Client: The target is small ribosomal subunit protein uS19c, from Pentapetalae: MTRSLKKNPFVANHLLRKINKLNTKAEKDIIITWSRASTIIPTMIGHTIAIHNGKEHLPIYITDRMVGHKLGEFSPTLNFRGHAKNDNRSRR

The starting nanobody, numbered sequentially along its chain, is: QLQLVESGGGLVQAGGSMRLSCAASGSIGGYFIGWHRQAPGKQRELVAAILDDYTGYDDSVKGRFTISRDNTKNTVYLQMNSLKVEDTAVYYCARGRMWIGYYDYWGQGTQVTVSS

Folding the sequences together gives this model.
């Protein structure tokens, strides 16, 4: 049971339809989507969803800890040179 | 290190069929394998993917394309039927990891051209 579930989280209609269809059949499958803005909801758990990051689709396995986050949070633009969070990540 | 080599591309008439192969120099079992395509001026897009017994397709190719694999040959196939001019692109195969999505190996690509 979640206490922080936002009312009416955004999920793209095409993605919701695919998820509902797979769950009705009790199937786990790979879902290809462009919708970075869709919120991960509990019915997505256990599916693999490939999300476009502006360059390519990247696959993500959906777990319960991801619920409430947006799909795009797990498909960042790849940048080997530009990640300077905590800047002490020396290559040495 | 793993090499991925695509083959089977070429020129085909609209409505025709073509089968692409992605031969890997090592194991493909347990990995996410995808067929991607990129047409001039467009973003690269994943059109079909396979992970173990699971498959997935972009809506633009669902019902027309079929991905399959042969683990004994370390090869992934893309059967493309009812081809359309908009399927014209360079097709790449790529291998990725199951839990955190990125591709560690890409093939060099094979051109598919669909003429009307």
């Amino acid at each position: 049971m979640t206490r922080s579930l936002k009312k009416n989280p955004f999920v793209a209609n095409h993605l919701l339809r695919k998820i509902n269809k797979l769950n009705t059949k009790a199937e786990k499958d790979i879902i290809i989507t462009w919708s970075r803005a869709s919120t991960i909801i509990p019915t997505m758990i256990g599916h693999t969803i490939a999300i476009h990051n502006g360059k390519e689709h990247l696959p993500i396995y959906i777990t319960d800890r991801m619920v409430g986050h947006k799909l795009g949070e797990f498909s960042p633009t790849l940048n080997f040179r530009g990640h300077a969070k905590n800047d002490n990540r020396s290559r040495r | 290190q793993l090499q991925l080599v695509e083959s089977g591309g070429g020129l085909v008439q609209a409505g025709g069929s073509m089968r692409l192969s992605c031969a890997a120099s090592g194991s493909i079992g347990g990995y996410f394998i995808g067929w991607h395509r990129q047409a001039p001026g467009k973003q690269r897009e994943l059109v079909a993917a396979i992970l173990d017994d699971y498959t997935g397709y972009d809506d633009s190719v669902k019902g027309r394309f079929t991905i399959s694999r042969d683990n004994t040959k370390n090869t992934v196939y893309l059967q493309m039927n009812s081809l359309k001019v908009e399927d014209t692109a360079v097709y790449y195969c790529a291998r990725g990891r199951m839990w955190i999505g990125y591709y560690d190996y890409w093939g060099q690509g094979t051109q598919v051209t669909v003429s009307s």

Consultant: Every structure and outcome here is a model's prediction, untested by experiment.

Client: What does Y54R do to the binder's affinity for the target?

Consultant: It raises predicted affinity, so this candidate becomes the baseline. In CDR2, Tyr54 rests against target Lys28 and Ile30, while arginine keeps only Lys28. Binder Thr55 also loses a hydrogen bond to target Asp29, so the contacts don't explain the gain.

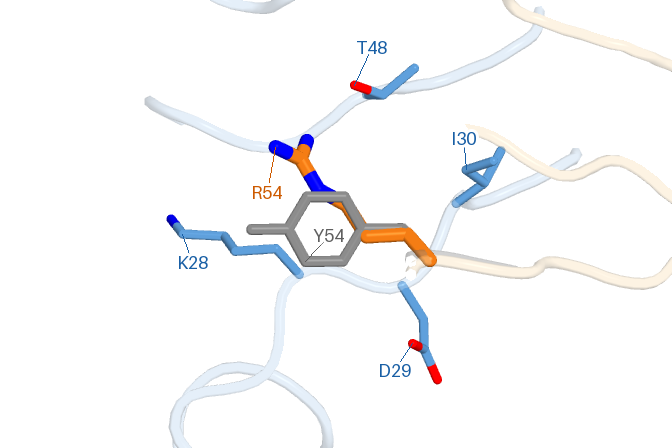
Y54R beside target Lys28 and Ile30, with the old side chain gray, the new one orange and target residues blue. Throughout, dashed lines are the polar contacts of just the one model drawn; the text follows the consensus of the predictions, so the two can differ.

Client: Is the F32T candidate worse at binding than the baseline?

Consultant: Yes, it is predicted to be far worse. Phe32 in CDR1 lies against target Ile30 and Pro59, whereas threonine makes no lasting contact. It is probably too small and polar to cover that hydrophobic patch.

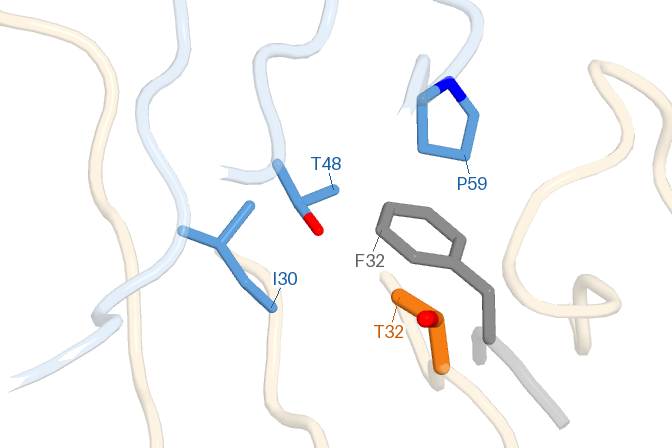
F32T with target Ile30, Thr48 and Pro59.

Client: Is binding lost with R54G, W99G and I100G?

Consultant: No, predicted binding is preserved, and the baseline stays. Gly54 gives up packing against target Lys28, but binder Gly99 and Thr55 gain backbone hydrogen bonds to target Pro59 and Asp29, respectively. These changes may offset one another.

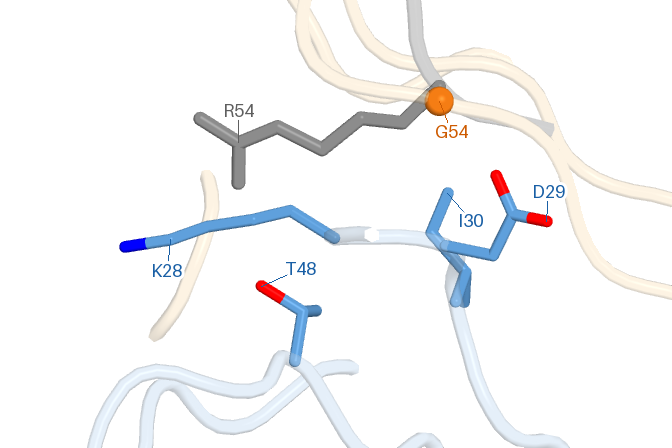
R54G with target Lys28, Asp29 and Ile30.

Client: After T55V, G56K and Y57V, does the nanobody bind more or less avidly?

Consultant: Far less avidly, the model suggests. In the baseline this CDR2 stretch runs past target Ile30 and Ile32, with Thr55 bonded to the Ile30 backbone. The candidate has no reliable bound arrangement, and no single swap can be blamed.

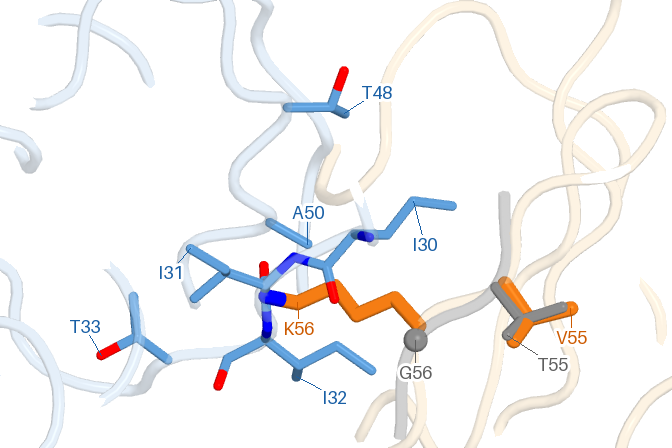
G56K and T55V laid onto the baseline's pose, near target Ile30, Ile31 and Ile32.

Client: Would adopting W99M and I100T improve our hit?

Consultant: No, it's predicted to be a lateral change. In CDR3, Trp99 only grazes target Tyr61, and Ile100 has no stable partner. Neither replacement finds one, so little seems to be at stake.

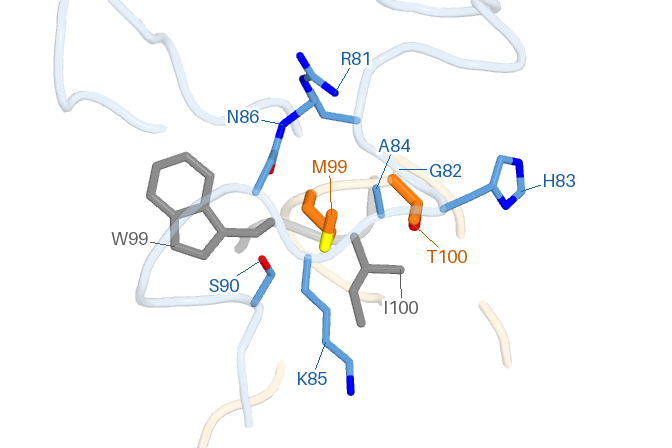
W99M and I100T with the target stretch from Arg81 to Asn86.

Client: What do I50L and W99R do to affinity?

Consultant: Nothing meaningful; computed affinity holds steady. Either side chain at binder position 50 just brushes target Ile30, and Arg99 gives up only a marginal contact with target Tyr61.

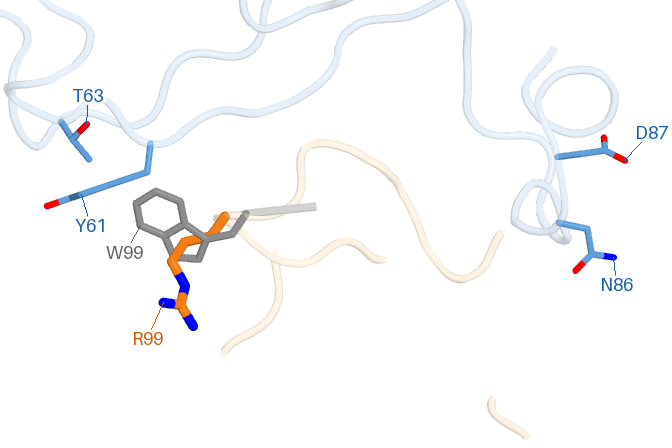
W99R with target Tyr61, Thr63 and Asp87.

Client: Is the candidate with D58N, W99Y and Y103H a worse binder than the baseline?

Consultant: Yes, it is modelled as worse. Binder Tyr103 lies along target Glu56 through Pro59 and hydrogen-bonds to the His57 backbone, while histidine only bonds to Glu56. Asn58 loses a hydrogen bond to target Trp34, and the pose shifts, breaking framework contacts with target His52 and Gly54. Losing Tyr103 plausibly matters, though that swap isn't isolated.

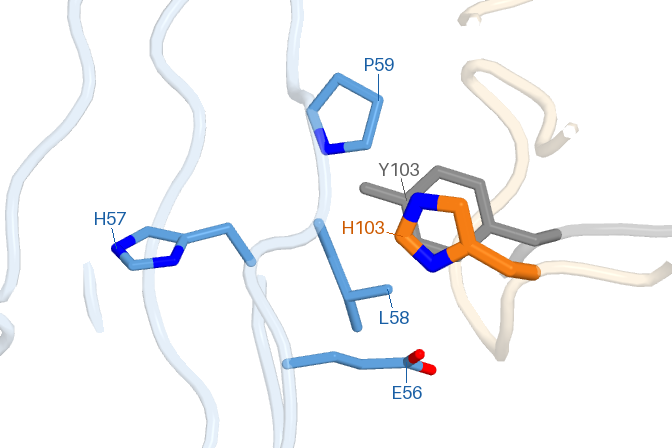
Y103H with target Glu56, His57, Leu58 and Pro59.

Client: After R54Y, Y57H and D58E, is binding more or less avid?

Consultant: Less avid, by prediction. Tyr54 still meets target Lys28, His57 in the binder stays peripheral, and Glu58 trades the hydrogen bond to target Trp34 for contact with Ile32. Reversing the favorable Y54R may account for some of the decline.

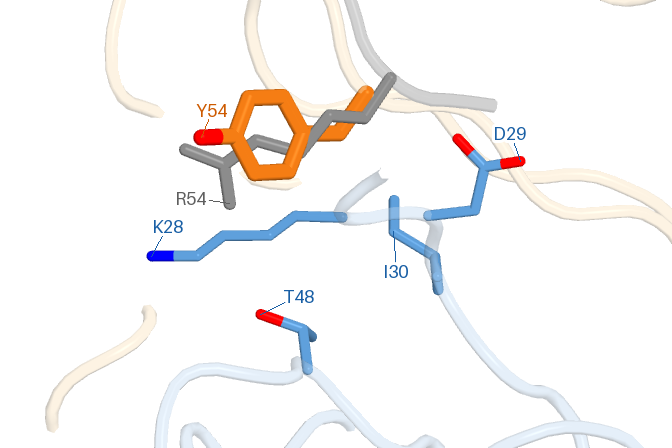
R54Y with target Lys28, Asp29 and Ile30.

Client: Would moving to A49G, G101L and Y102R improve our hit?

Consultant: No, the model sees a sideways step. Leu101 reaches a hydrophobic cluster of target Ile60, Phe74 and Phe80, while Gly49 loosens contact with target Ile30, possibly cancelling any benefit. Binder position 102 stays marginal.

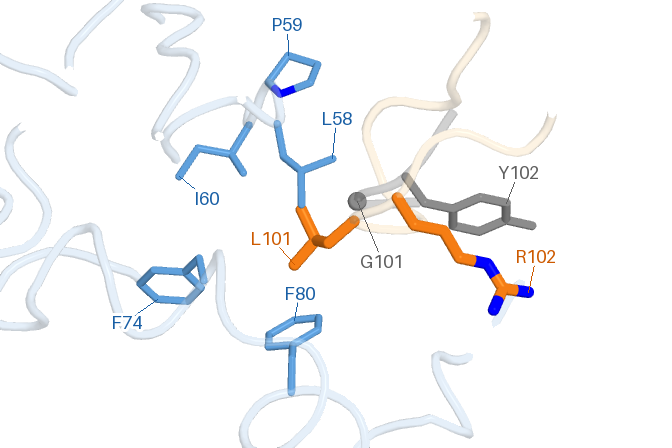
G101L and Y102R with target Leu58, Ile60, Phe74 and Phe80.

Client: What does G56I do to affinity?

Consultant: It sharply lowers predicted affinity, leaving no trustworthy pose. Binder Gly56 only skims target Ile30 and Ile32, but a lightly touching glycine can mark a spot with no room for a side chain.

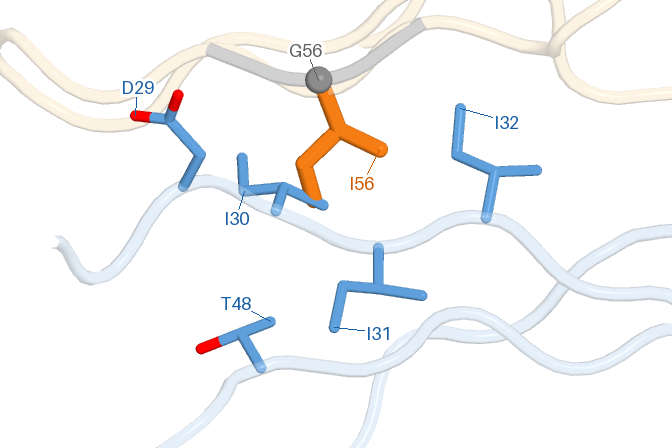
G56I laid onto the baseline's pose, near target Ile30, Ile31 and Ile32.

Client: Is the candidate with M98I and G101R worse at binding than the baseline?

Consultant: No, it is predicted to be better and becomes the baseline, retaining Y54R. Met98 contacts target Thr48 and Tyr61, whereas Ile98 sits against Pro59 and Tyr61. Arg101 reaches target Ile60 and Phe74, which glycine does not. Added nonpolar packing may help, but neither swap can take sole credit.

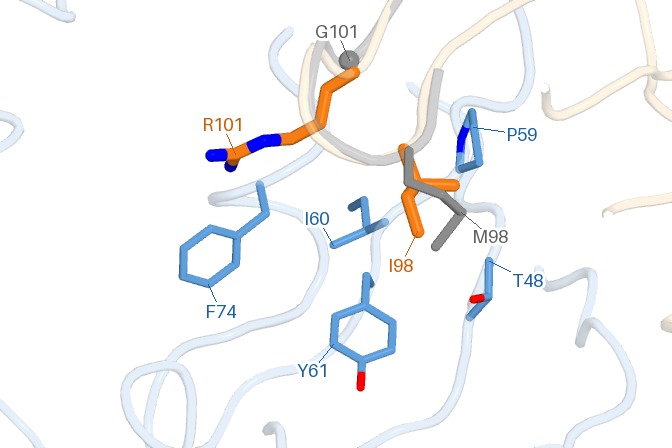
M98I and G101R with target Pro59, Ile60, Tyr61 and Phe74.

Client: After F32V, does the nanobody bind more or less avidly?

Consultant: Less avidly, the prediction says. Valine keeps target Pro59 but loses Ile30, and a regained hydrogen bond from binder Asp58 to target Trp34 doesn't compensate. Hydrophobicity alone seems insufficient without the ring's reach.

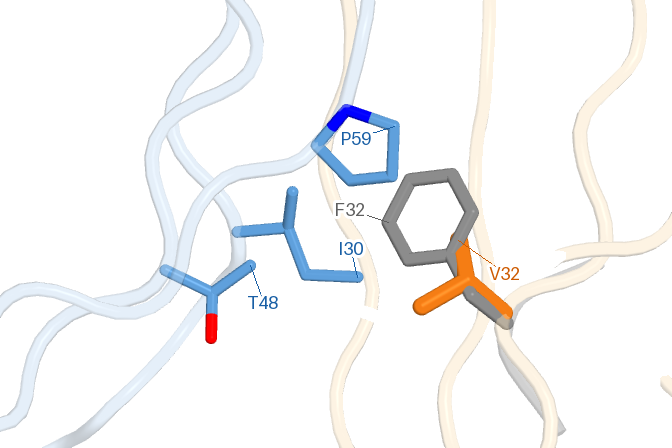
F32V with target Ile30, Thr48 and Pro59.

Client: Would taking R54F, D58V and I98G improve our hit?

Consultant: No, a large setback is predicted. Phe54 and Val58 add packing, but Gly98 loses the hold on target Pro59 and Tyr61, and framework contacts with target His52 and Trp34 disappear. Removing Ile98 is a plausible cause, though not a separable one.

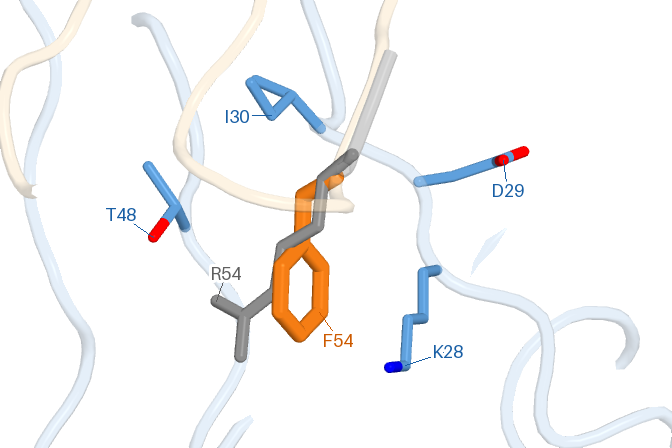
R54F with target Lys28, Asp29 and Ile30.

Client: What do G56M and Y103W do to affinity?

Consultant: They greatly lower computed affinity, and no dependable pose emerges. Tryptophan might disturb the fit along target Glu56 through Pro59, but given G56I, crowding at binder position 56 could be enough.

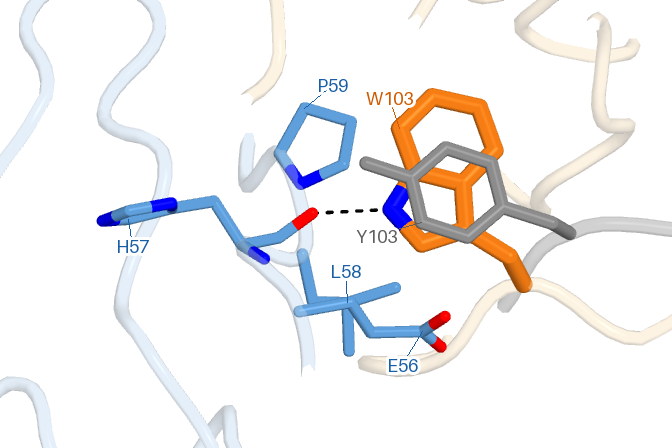
Y103W with target Glu56, His57, Leu58 and Pro59.

Client: Is the D58I candidate a worse binder than the baseline?

Consultant: No, it is predicted to be equivalent, and the baseline stands. Isoleucine settles against target Ile32 and Trp34, which aspartate only brushes here. Other contacts come and go, with binder Arg101 leaving target Ile60 and Phe74, so gains and losses may balance.

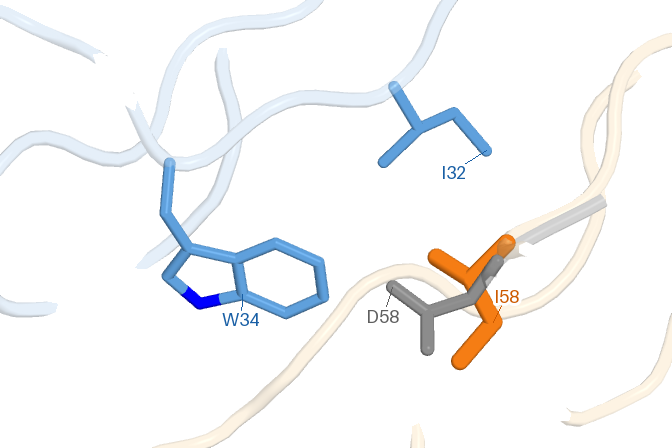
D58I with target Ile32 and Trp34.

Client: Is binding lost with Y102L?

Consultant: No, it's preserved in the model, though the swap isn't kept. Tyrosine and leucine both merely graze target Leu58, suggesting this side chain contributes little.

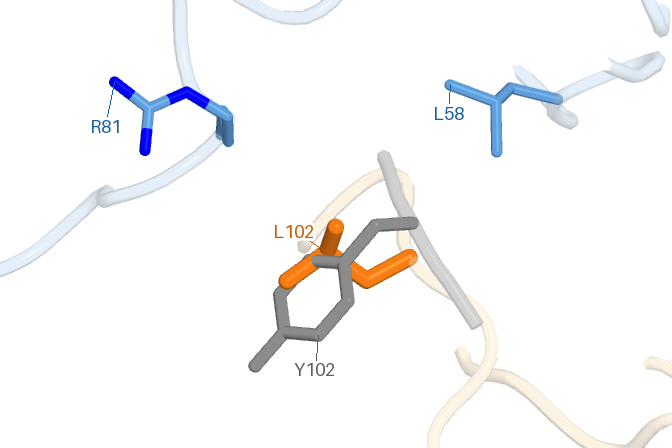
Y102L with target Leu58 and Arg81.

Client: After F32S, R54S and G56A, is binding more or less avid?

Consultant: Far less avid, as modelled, with no convincing placement. The swaps remove side chains that cover target Ile30, Pro59 and Lys28, and add a methyl at binder position 56. Any of these could contribute.

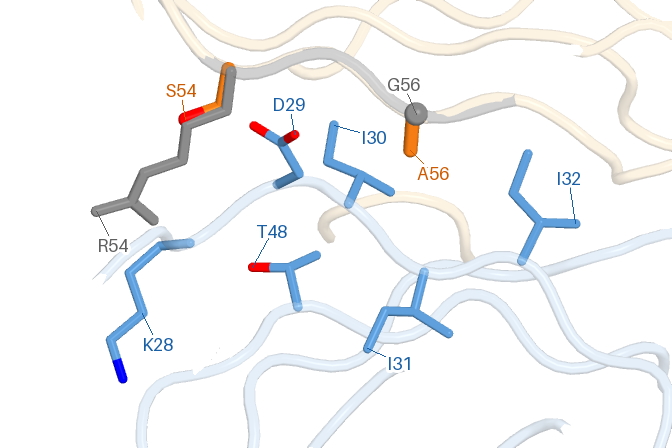
R54S and G56A laid onto the baseline's pose, near target Lys28, Ile30 and Ile32.

Client: Would G56S alone improve our hit?

Consultant: No, it's a large predicted setback. Serine touches target Ile30 and Ile32 and hydrogen-bonds to the Ile30 backbone. However, binder Thr55 loses its own backbone bond to Ile30, and Arg54 leaves target Lys28. Even a small side chain seems to displace the loop.

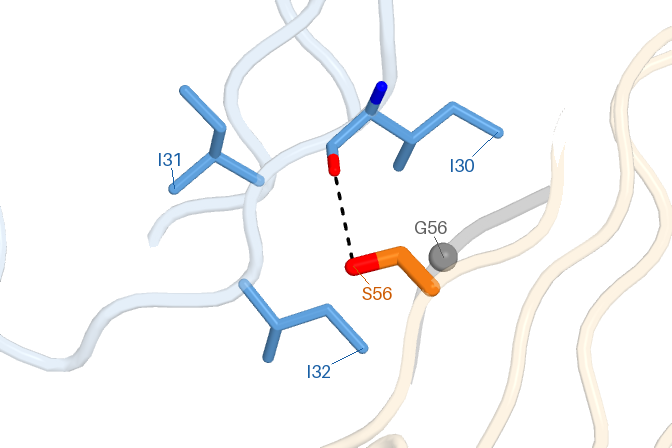
G56S with target Ile30, Ile31 and Ile32.

Client: What do L51I, W99G and I100Y do to affinity?

Consultant: They raise predicted affinity, giving a new baseline. Ile51 sits more fully against target Ile30, and Gly99 exchanges packing against target Tyr61 for a backbone bond to Pro59. Tyr100 only skims target Leu58. Binder Ile98 adds target Thr48 and Ile60, while Arg101 loses its packing. W99G also appears in an earlier neutral candidate, so credit stays with the combination.

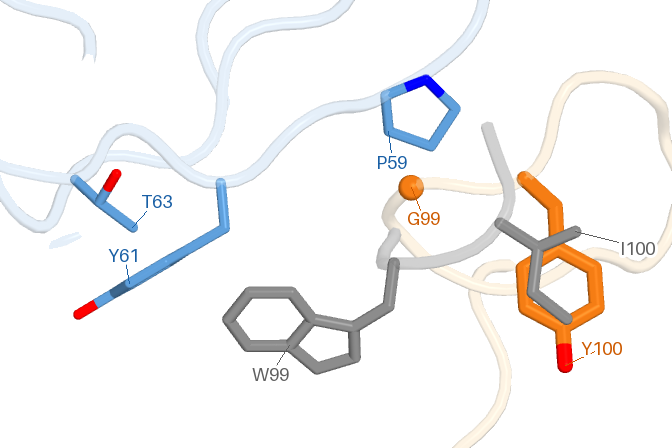
W99G and I100Y with target Pro59, Tyr61 and Thr63.

Client: Which candidate ranks best overall?

Consultant: That one, carrying L51I, Y54R, M98I, W99G, I100Y and G101R. It is predicted to bind far better than the start, with a confidently modelled interface. Its sequence is: QLQLVESGGGLVQAGGSMRLSCAASGSIGGYFIGWHRQAPGKQRELVAAIIDDRTGYDDSVKGRFTISRDNTKNTVYLQMNSLKVEDTAVYYCARGRIGYRYYDYWGQGTQVTVSS

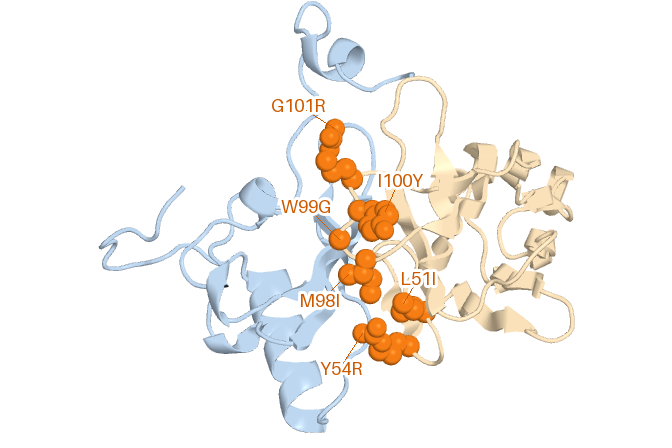
The final complex, with the target pale blue, the binder pale orange and side chains that differ from the start as orange spheres.

Client: What does this target want from a binder?

Consultant: The predictions favor hydrophobic cover over target Ile30 and Pro59, supported by backbone hydrogen bonds. Binder Phe32 spans both with its aromatic ring, Ile51 adds branched packing against Ile30, and Ile98 covers target Thr48 and Pro59 through Tyr61. The backbones of Thr55 and Gly99 pair with target Ile30 and Pro59, while Tyr103 supplies a ring and a hydrogen bond around target His57. At binder position 54, arginine is preferred to tyrosine.

The framework also takes part, though no candidate varies these contacts. Gln43 and Arg44 meet target His52, Glu45 meets target Trp34, Leu46 lies against target Ile32 and His57, and Asp59 forms a salt bridge with target Lys18.

The predictions argue against adding a side chain at binder Gly56 or shrinking Phe32 and, less directly, against stripping Ile98 or replacing Tyr103. Binder positions 99, 100 and 102 look more tolerant. Extra contacts appear to offer little when they displace the ones already holding the loops in place.